# Changes to a nanobody modelled against a bacterial sugar transferase

The starting design is a 125-residue nanobody that sets its CDR2 and CDR3 loops against a bacterial UDP-N-acetylglucosamine:LPS N-acetylglucosamine transferase. All structures and binding outcomes here are computed, and none has been measured.

Target sequence: MKKDIKICLVGSSGGHLTHLYLLKDFWEEYDRFWVTFDKDDANSVLEYEKKYYCYFPTNRNIKNLFKNTMLAIKVLKKEKPDLIISSGAAVAVPFFYIGKLFGAKTVYLEVFDRIDSPTLTGKLVKPVTDKFLVQWEELEKIYKNSKNIGGIF

Starting design: QVQLQESGGGTVQPGGSLKLSCSAAPERTISDYDMGWFRQAPGQEREFVAGIDPEFGLTYYADSVKGRFTISRDNAMNAVYLQMNSVKAEDTAVYYCAARRGILFRKSAEYWSYWGQGTQVTVSS

Structure prediction before any mutation:
Amino acid sequence: MKKDIKICLVGSSGGHLTHLYLLKDFWEEYDRFWVTFDKDDANSVLEYEKKYYCYFPTNRNIKNLFKNTMLAIKVLKKEKPDLIISSGAAVAVPFFYIGKLFGAKTVYLEVFDRIDSPTLTGKLVKPVTDKFLVQWEELEKIYKNSKNIGGIF
Amino acid sequence: QVQLQESGGGTVQPGGSLKLSCSAAPERTISDYDMGWFRQAPGQEREFVAGIDPEFGLTYYADSVKGRFTISRDNAMNAVYLQMNSVKAEDTAVYYCAARRGILFRKSAEYWSYWGQGTQVTVSS
């Protein structure tokens, strides 16, 4: 039985971070660290949490994709998490791919706001996601082998 | 629907041990469910005791039972167990087995869809 796992929680600020924070029952008893944006809302929510800051903006930004990939290598090599969980946004992509390379299990939660259409991040991480979770029946039909966990609010 | 049945309840002396079992009907595999134990003492709300997730094998315990109770799962037997050690009078309650769909574990009873009928545990001299 693996009792002392380490969880990496990756999420941009705002709603993505809120989705991960609402899963407190899941992660609060385990060693963990966060990867998020250096923004006031994230810093307030995660005041007493161990965190690393990633580069933004992430959407359609190749330079920041490269920087976040290098960050993922550095952070994941140092922390060696057993599980990486993310609700997006694009910062999840390098962390999931590098995380799989280092042997971590990956869990992706499609955001609540996406009722019936996939996100680009969701599509990009799907091939390296061990468990792909959705909150709506319409997305369950779109993401093959996904699991509908219902709303988390 | 998942039909859950508890067994193993009874009377035990303080400091003693008791093992509860929860099994599901063979046509409903519980290997993909969060499984948990809740308890309800007279005049109290139903409270979370212990749980185990299906995917990662992560276990969760109420602070009041940490170090004394152990949850385990046997997918071959389609069952989950609660080993209760060093029991206290405060552990007296009806114990319920419960199941929910999902991977991201939740402790509040409102998130649990399937419930057993309950088994009485009484800790008394």

Numbering is sequential along each chain, not by an antibody scheme, and residues are the binder's unless marked as the target's. Phe56, Leu58, Tyr60, Ile103 and Leu104 cover a hydrophobic patch formed by target Ile5, Leu23, Phe26, Tyr30, Leu83, Val107 and Leu133. Salt bridges join Glu55 to target Lys131, and Lys107 to target Glu28 and Glu29. Each variant is made from the best design so far, called the template.

Variant 1. Ile103, which lies against target Lys131, Leu133 and Lys147, changes to Pro. In the modelled complex, the variant binds more favorably and becomes the template. Pro103 keeps only target Leu133, but Gly102 gains a backbone hydrogen bond to target Lys147, and Leu104 reaches target Ile149. Proline may hold CDR3 in a shape that suits its neighbors.

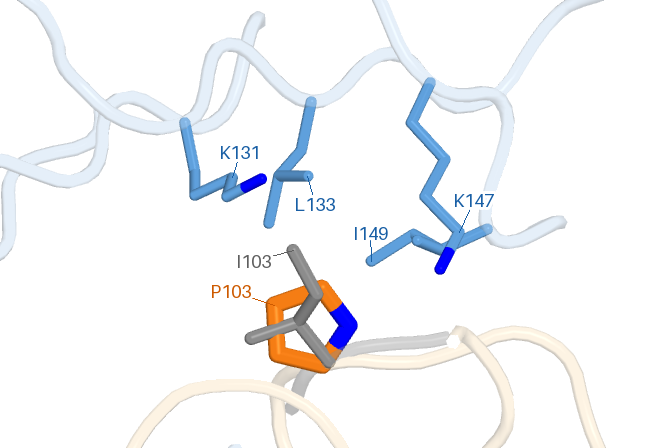
Ile103 to Pro, with the old side chain gray, the new one orange, and target Lys131, Leu133, Lys147 and Ile149 blue. The close-ups each come from a single predicted structure, whose polar contacts are dashed; the text counts only contacts that most of the models share.

Variant 2. The changes are Asp32 to Tyr, Leu58 to Asp and Phe105 to Leu. Asp32 has a backbone hydrogen bond to target Lys147, Leu58 rests on target Ile5, Phe26 and Tyr30, and Phe105 grazes target Asp25 and Phe26. The variant is predicted to be a severely compromised binder. No reliable pose emerges, possibly because Asp58 brings charge into a hydrophobic site.

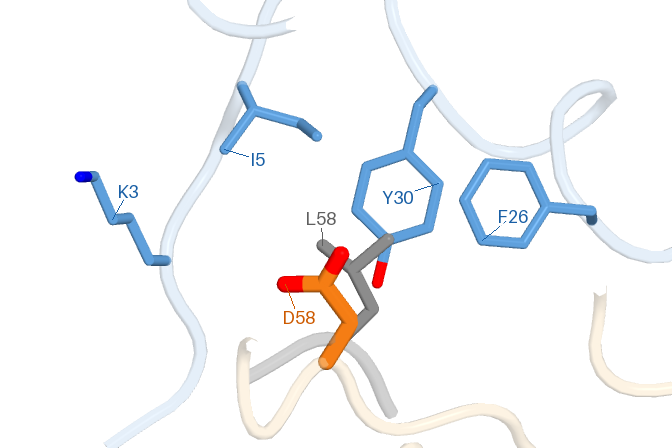
Leu58 to Asp, overlaid on the template pose, with target Ile5, Phe26 and Tyr30.

Variant 3. Asp32 to Tyr is combined with Glu55 to Trp and Tyr60 to Leu. Glu55 pairs with target Lys131, while Tyr60 contacts target Phe26 and Tyr30. With these changes, the binder is expected to bind far less strongly. It cannot be placed confidently, and losing either the salt bridge or the ring could contribute.

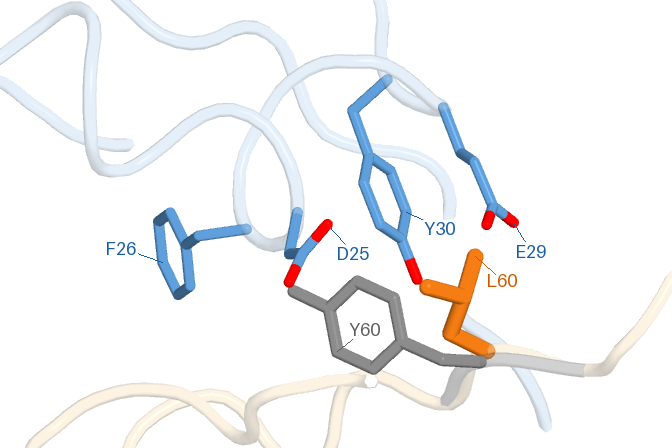
Tyr60 to Leu, overlaid on the template pose, with target Phe26 and Tyr30.

Variant 4. The changes are Glu55 to Asp, Phe56 to Leu and Thr59 to Pro. Phe56 touches target Phe26, Leu83 and Val107, and Thr59 makes a backbone hydrogen bond to target Tyr30. Predicted affinity falls sharply. In a different pose, Asp55 keeps the salt bridge, Leu56 meets target Lys105, Val107 and Asp130, and Pro59 loses the hydrogen bond, perhaps because proline has no backbone NH.

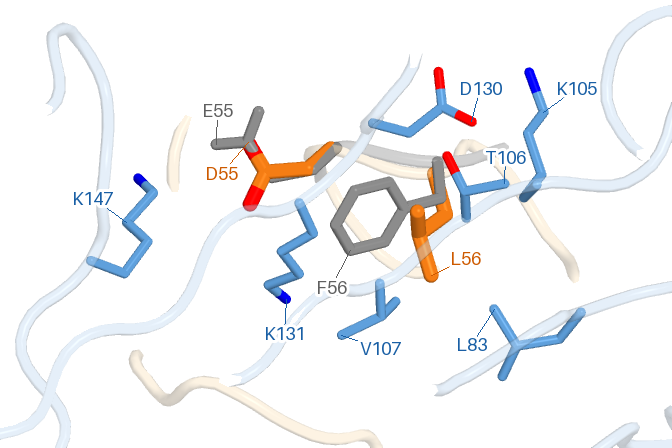
Phe56 to Leu and Glu55 to Asp, with the template overlaid on the variant pose, near target Val107 and Lys131.

Variant 5. Tyr60 to Phe comes with Ser108 to Asn and Trp112 to Phe. Tyr60 hydrogen-bonds to the backbone of target Phe26, Ser108 brushes target Asp25, and Trp112 has no lasting contact. Modelled binding is more favorable, and all three changes enter the template. Phe60 loses the hydrogen bond but keeps its aromatic packing, positions 108 and 112 stay peripheral, and Glu55 adds a salt bridge to target Lys147. The hydroxyl appears dispensable, although no single change can be credited.

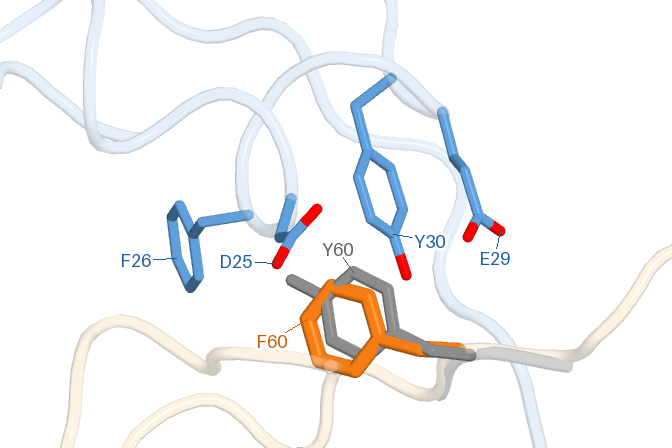
Tyr60 to Phe, with target Phe26 and Tyr30.

Variant 6. The changes are Asp32 to Asn, Gly57 to Asp and Leu58 to Phe. Asp32 and Gly57 lightly touch target Lys147 and Met1, respectively, and Leu58 sits on the hydrophobic patch. The variant is computed to be a much poorer binder. Asn32 and Asp57 make no steady contact, and Phe58 trades target Phe26 and Tyr30 for target Leu83, suggesting that the ring fits the leucine site poorly.

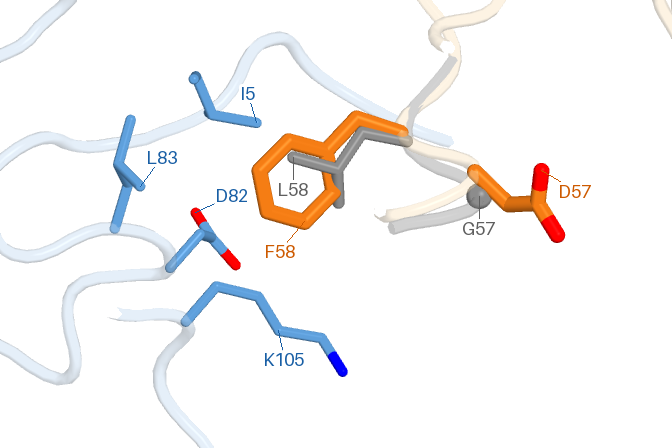
Leu58 to Phe and Gly57 to Asp, with the template overlaid on the variant pose, near target Ile5 and Leu83.

Variant 7. Phe56 to Tyr, Gly57 to Asn and Leu104 to Tyr are made together. Phe56 lies on target Leu83 and Val107, and Leu104 among target Leu23, Phe26, Leu133 and Ile149. Bearing these changes, the binder is predicted to bind far more weakly. No pose is dependable, and tyrosine may be too large or polar for either site.

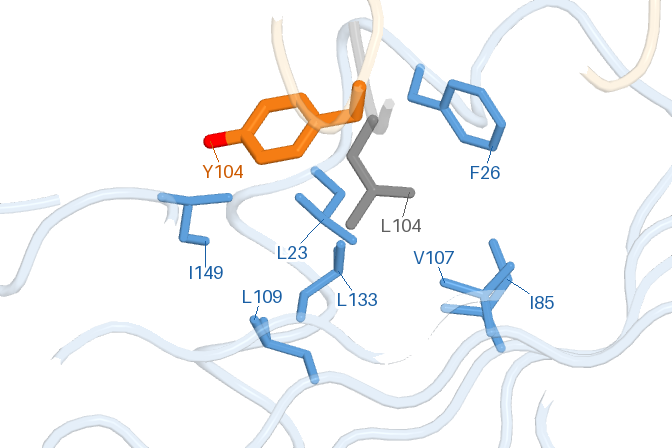
Leu104 to Tyr, with target Leu23, Phe26, Leu133 and Ile149.

Variant 8. Thr59, with its backbone hydrogen bond to target Tyr30, changes to Tyr. Affinity is expected to stay about level, and the template stands. The bond persists, probably because it does not need the side chain. Phe56 gains contact with target Lys105, while Glu55 loses its bridge to target Lys147.

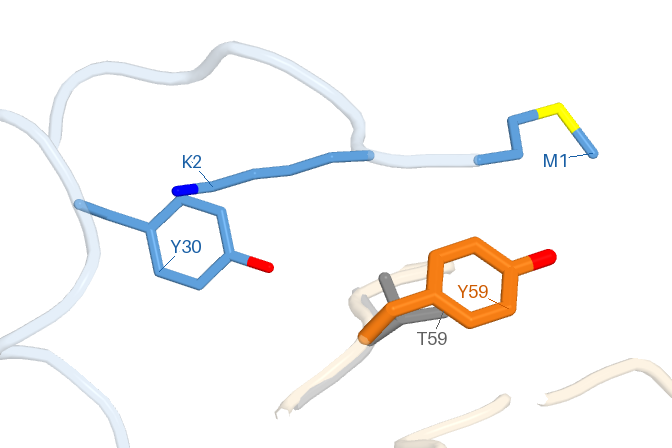
Thr59 to Tyr, with target Met1, Lys2 and Tyr30.

Variant 9. Glu55 to Pro, Phe56 to Ile and Phe60 to Tyr alter the partner of target Lys131 and Lys147 and both CDR2 rings on the patch. The modelled variant binds far less favorably. The pose differs: Pro55 forms no salt bridge, Ile56 moves to target Lys105 and Lys131, and Tyr60 meets target Ile5 and Tyr30. Since earlier templates carry Tyr60, the other changes are likelier causes.

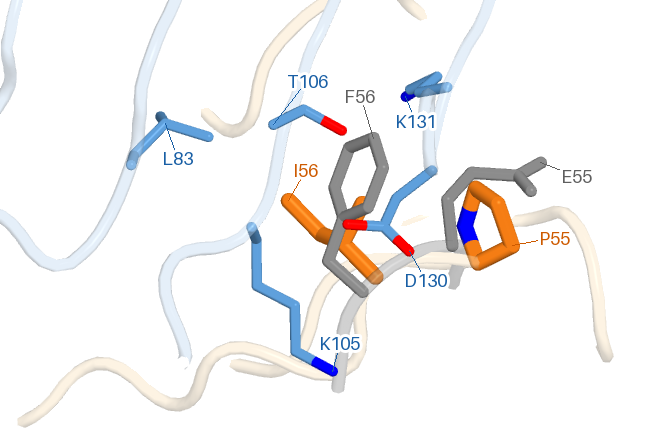
Phe56 to Ile and Glu55 to Pro, with the template overlaid on the variant pose, near target Lys105 and Lys131.

Variant 10. The changes are Asp32 to Gln, Leu58 to Phe and Pro103 to Asp, the last replacing a contact with target Leu133. The prediction is a greatly weakened binder. The pose shifts, Asp103 makes a backbone hydrogen bond to target Lys131, and Thr59 loses its bond to target Tyr30. Phe58 again misses target Phe26 and Tyr30, consistent with a poor fit.

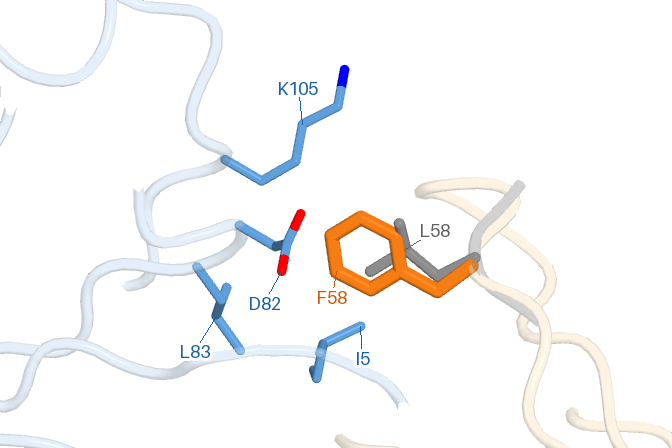
Leu58 to Phe, with the template overlaid on the variant pose, near target Ile5, Asp82 and Lys105.

Variant 11. Phe60, which rests against target Phe26 and Tyr30, changes to Leu. The binder is computed to bind far less strongly. Leu60 only skims target Asp25, Phe26 and Glu29, so this site seems to need the reach and flat face of a ring as well as hydrophobicity.

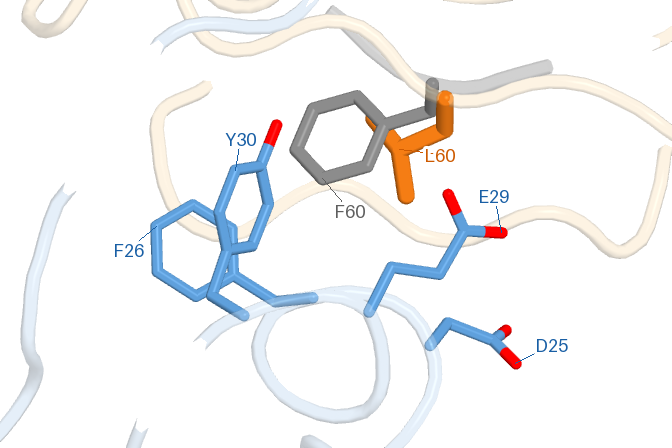
Phe60 to Leu, with target Asp25, Phe26, Glu29 and Tyr30.

Variant 12. Thr59, bonded to target Tyr30, changes to Ser. Predicted affinity stays roughly where it was, and the template is kept. Glu55 loses its bridge to target Lys147, but Ser59 retains the backbone bond, again suggesting that this side chain matters little.

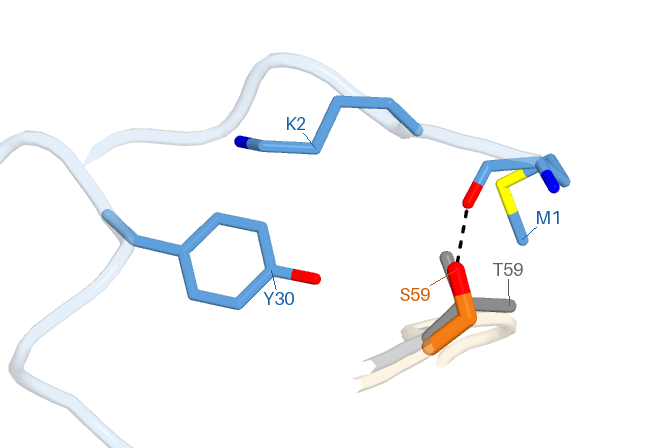
Thr59 to Ser, with target Met1, Lys2 and Tyr30.

Variant 13. Phe56 to Trp, Pro103 to Ile and Phe105 to Pro replace residues beside target Leu83, Leu133 and Phe26, respectively. Modelled binding is far less favorable. Without a reliable pose, contacts cannot explain this. Ile103 undoes an earlier gain, and tryptophan's bulk or the new proline may add strain.

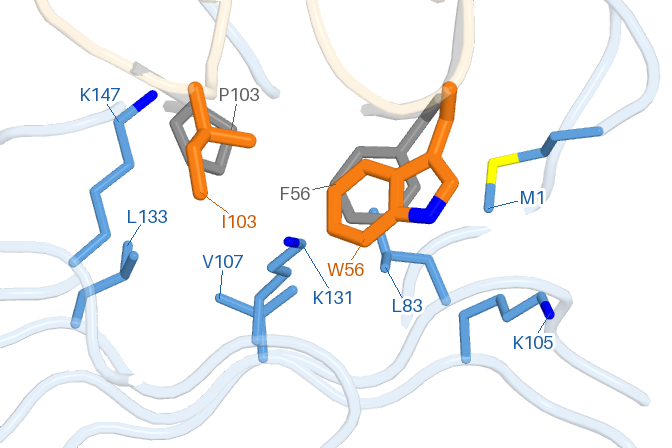
Phe56 to Trp and Pro103 to Ile, with target Leu83, Val107 and Leu133.

Variant 14. Glu55 to Tyr, Phe56 to Tyr and Leu104 to Arg alter the partner of two target lysines and two residues on the patch. The variant is predicted to be a heavily compromised binder. No convincing pose forms, plausibly because the salt bridges are gone and arginine's charge faces nonpolar residues.

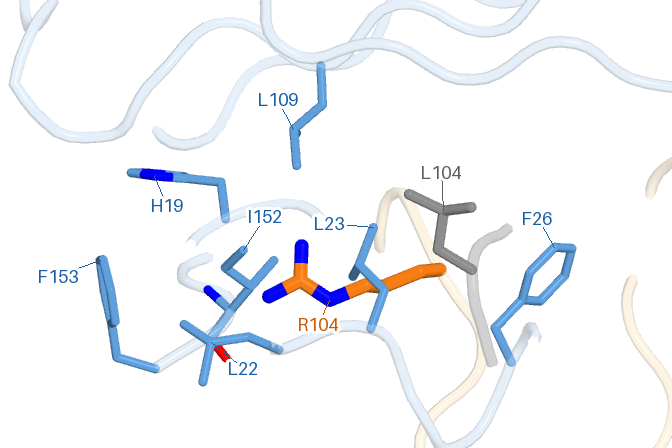
Leu104 to Arg, overlaid on the template pose, with target Leu22, Leu23 and Phe26.

Variant 15. Leu58, set against target Ile5, Phe26 and Tyr30, changes to Thr. With this change alone, the binder is expected to bind far more weakly. Its placement becomes uncertain, and threonine is probably too short and polar to fill the site.

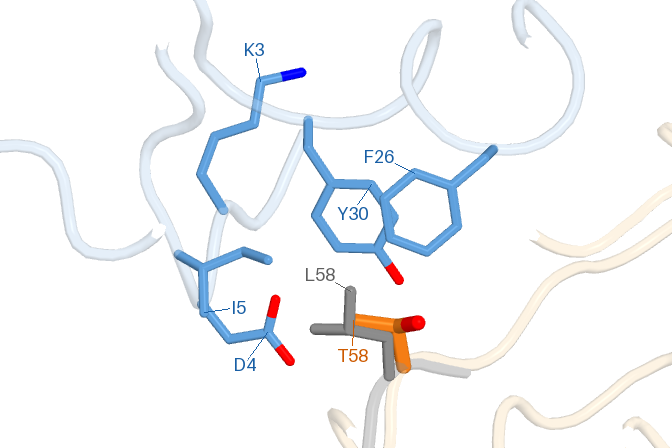
Leu58 to Thr, with target Ile5, Phe26 and Tyr30.

Variant 16. The changes are Glu55 to Phe, Phe60 to Pro and Tyr111 to Thr. The first two residues supply salt bridges and ring packing, while Tyr111 just reaches target Ile152 and Phe153. Computed affinity drops steeply. No pose is trustworthy, and variant 11 suggests that losing the ring at position 60 could suffice.

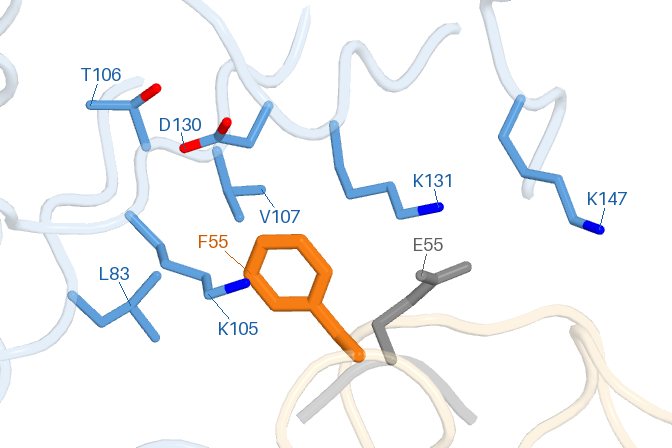
Glu55 to Phe, with target Lys131 and Lys147.

Variant 17. The changes are Asp53 to Gly, Leu58 to Arg and Gly102 to Asp. Asp53 has no steady contact, Leu58 occupies the patch, and Gly102 grazes target Lys147 and Ile149. The variant is modelled as a far poorer binder. It has no clear pose, and burying a charge at position 58 is one possible cause.

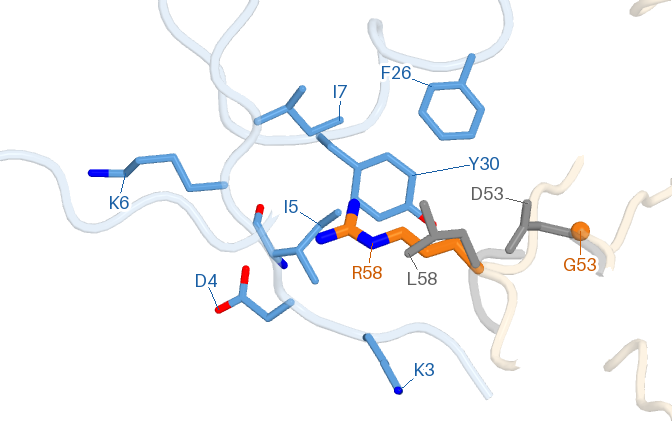
Leu58 to Arg and Asp53 to Gly, overlaid on the template pose, with target Ile5, Phe26 and Tyr30.

The best design is variant 5, carrying Tyr60 to Phe, Ile103 to Pro, Ser108 to Asn and Trp112 to Phe. It is predicted to bind far better than the starting design, with moderate confidence in its interface.

Final design: QVQLQESGGGTVQPGGSLKLSCSAAPERTISDYDMGWFRQAPGQEREFVAGIDPEFGLTFYADSVKGRFTISRDNAMNAVYLQMNSVKAEDTAVYYCAARRGPLFRKNAEYFSYWGQGTQVTVSS

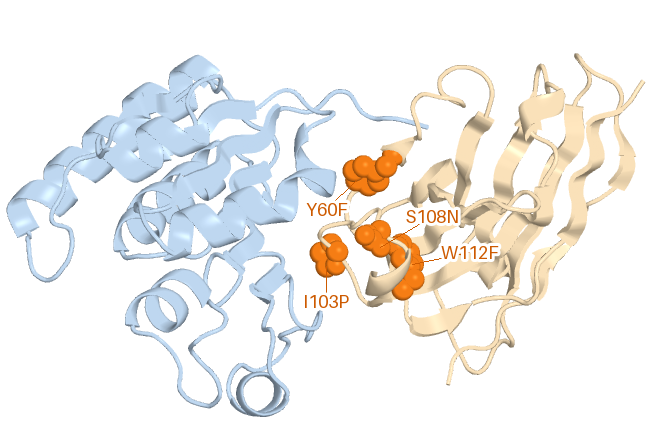
The final complex, with the target pale blue, the binder pale orange and the changed side chains as orange spheres.

The predictions favor closely fitted nonpolar side chains on the target's hydrophobic patch. Single changes support leucine at position 58, an aromatic ring at 60 and proline at 103. Phe56, Leu104 and the acidic Glu55 beside target Lys131 also appear favored, though they change only in combinations. Position 59 bonds through its backbone and accepts threonine, serine or tyrosine. The hydrogen bonds of Arg106 to the target backbone and the salt bridges of Lys107 are present but untested. The predictions disfavor threonine at 58 and leucine at 60 and, less certainly, charged or bulkier residues at 58 and 104, proline at 59, and removal of the acid at 55.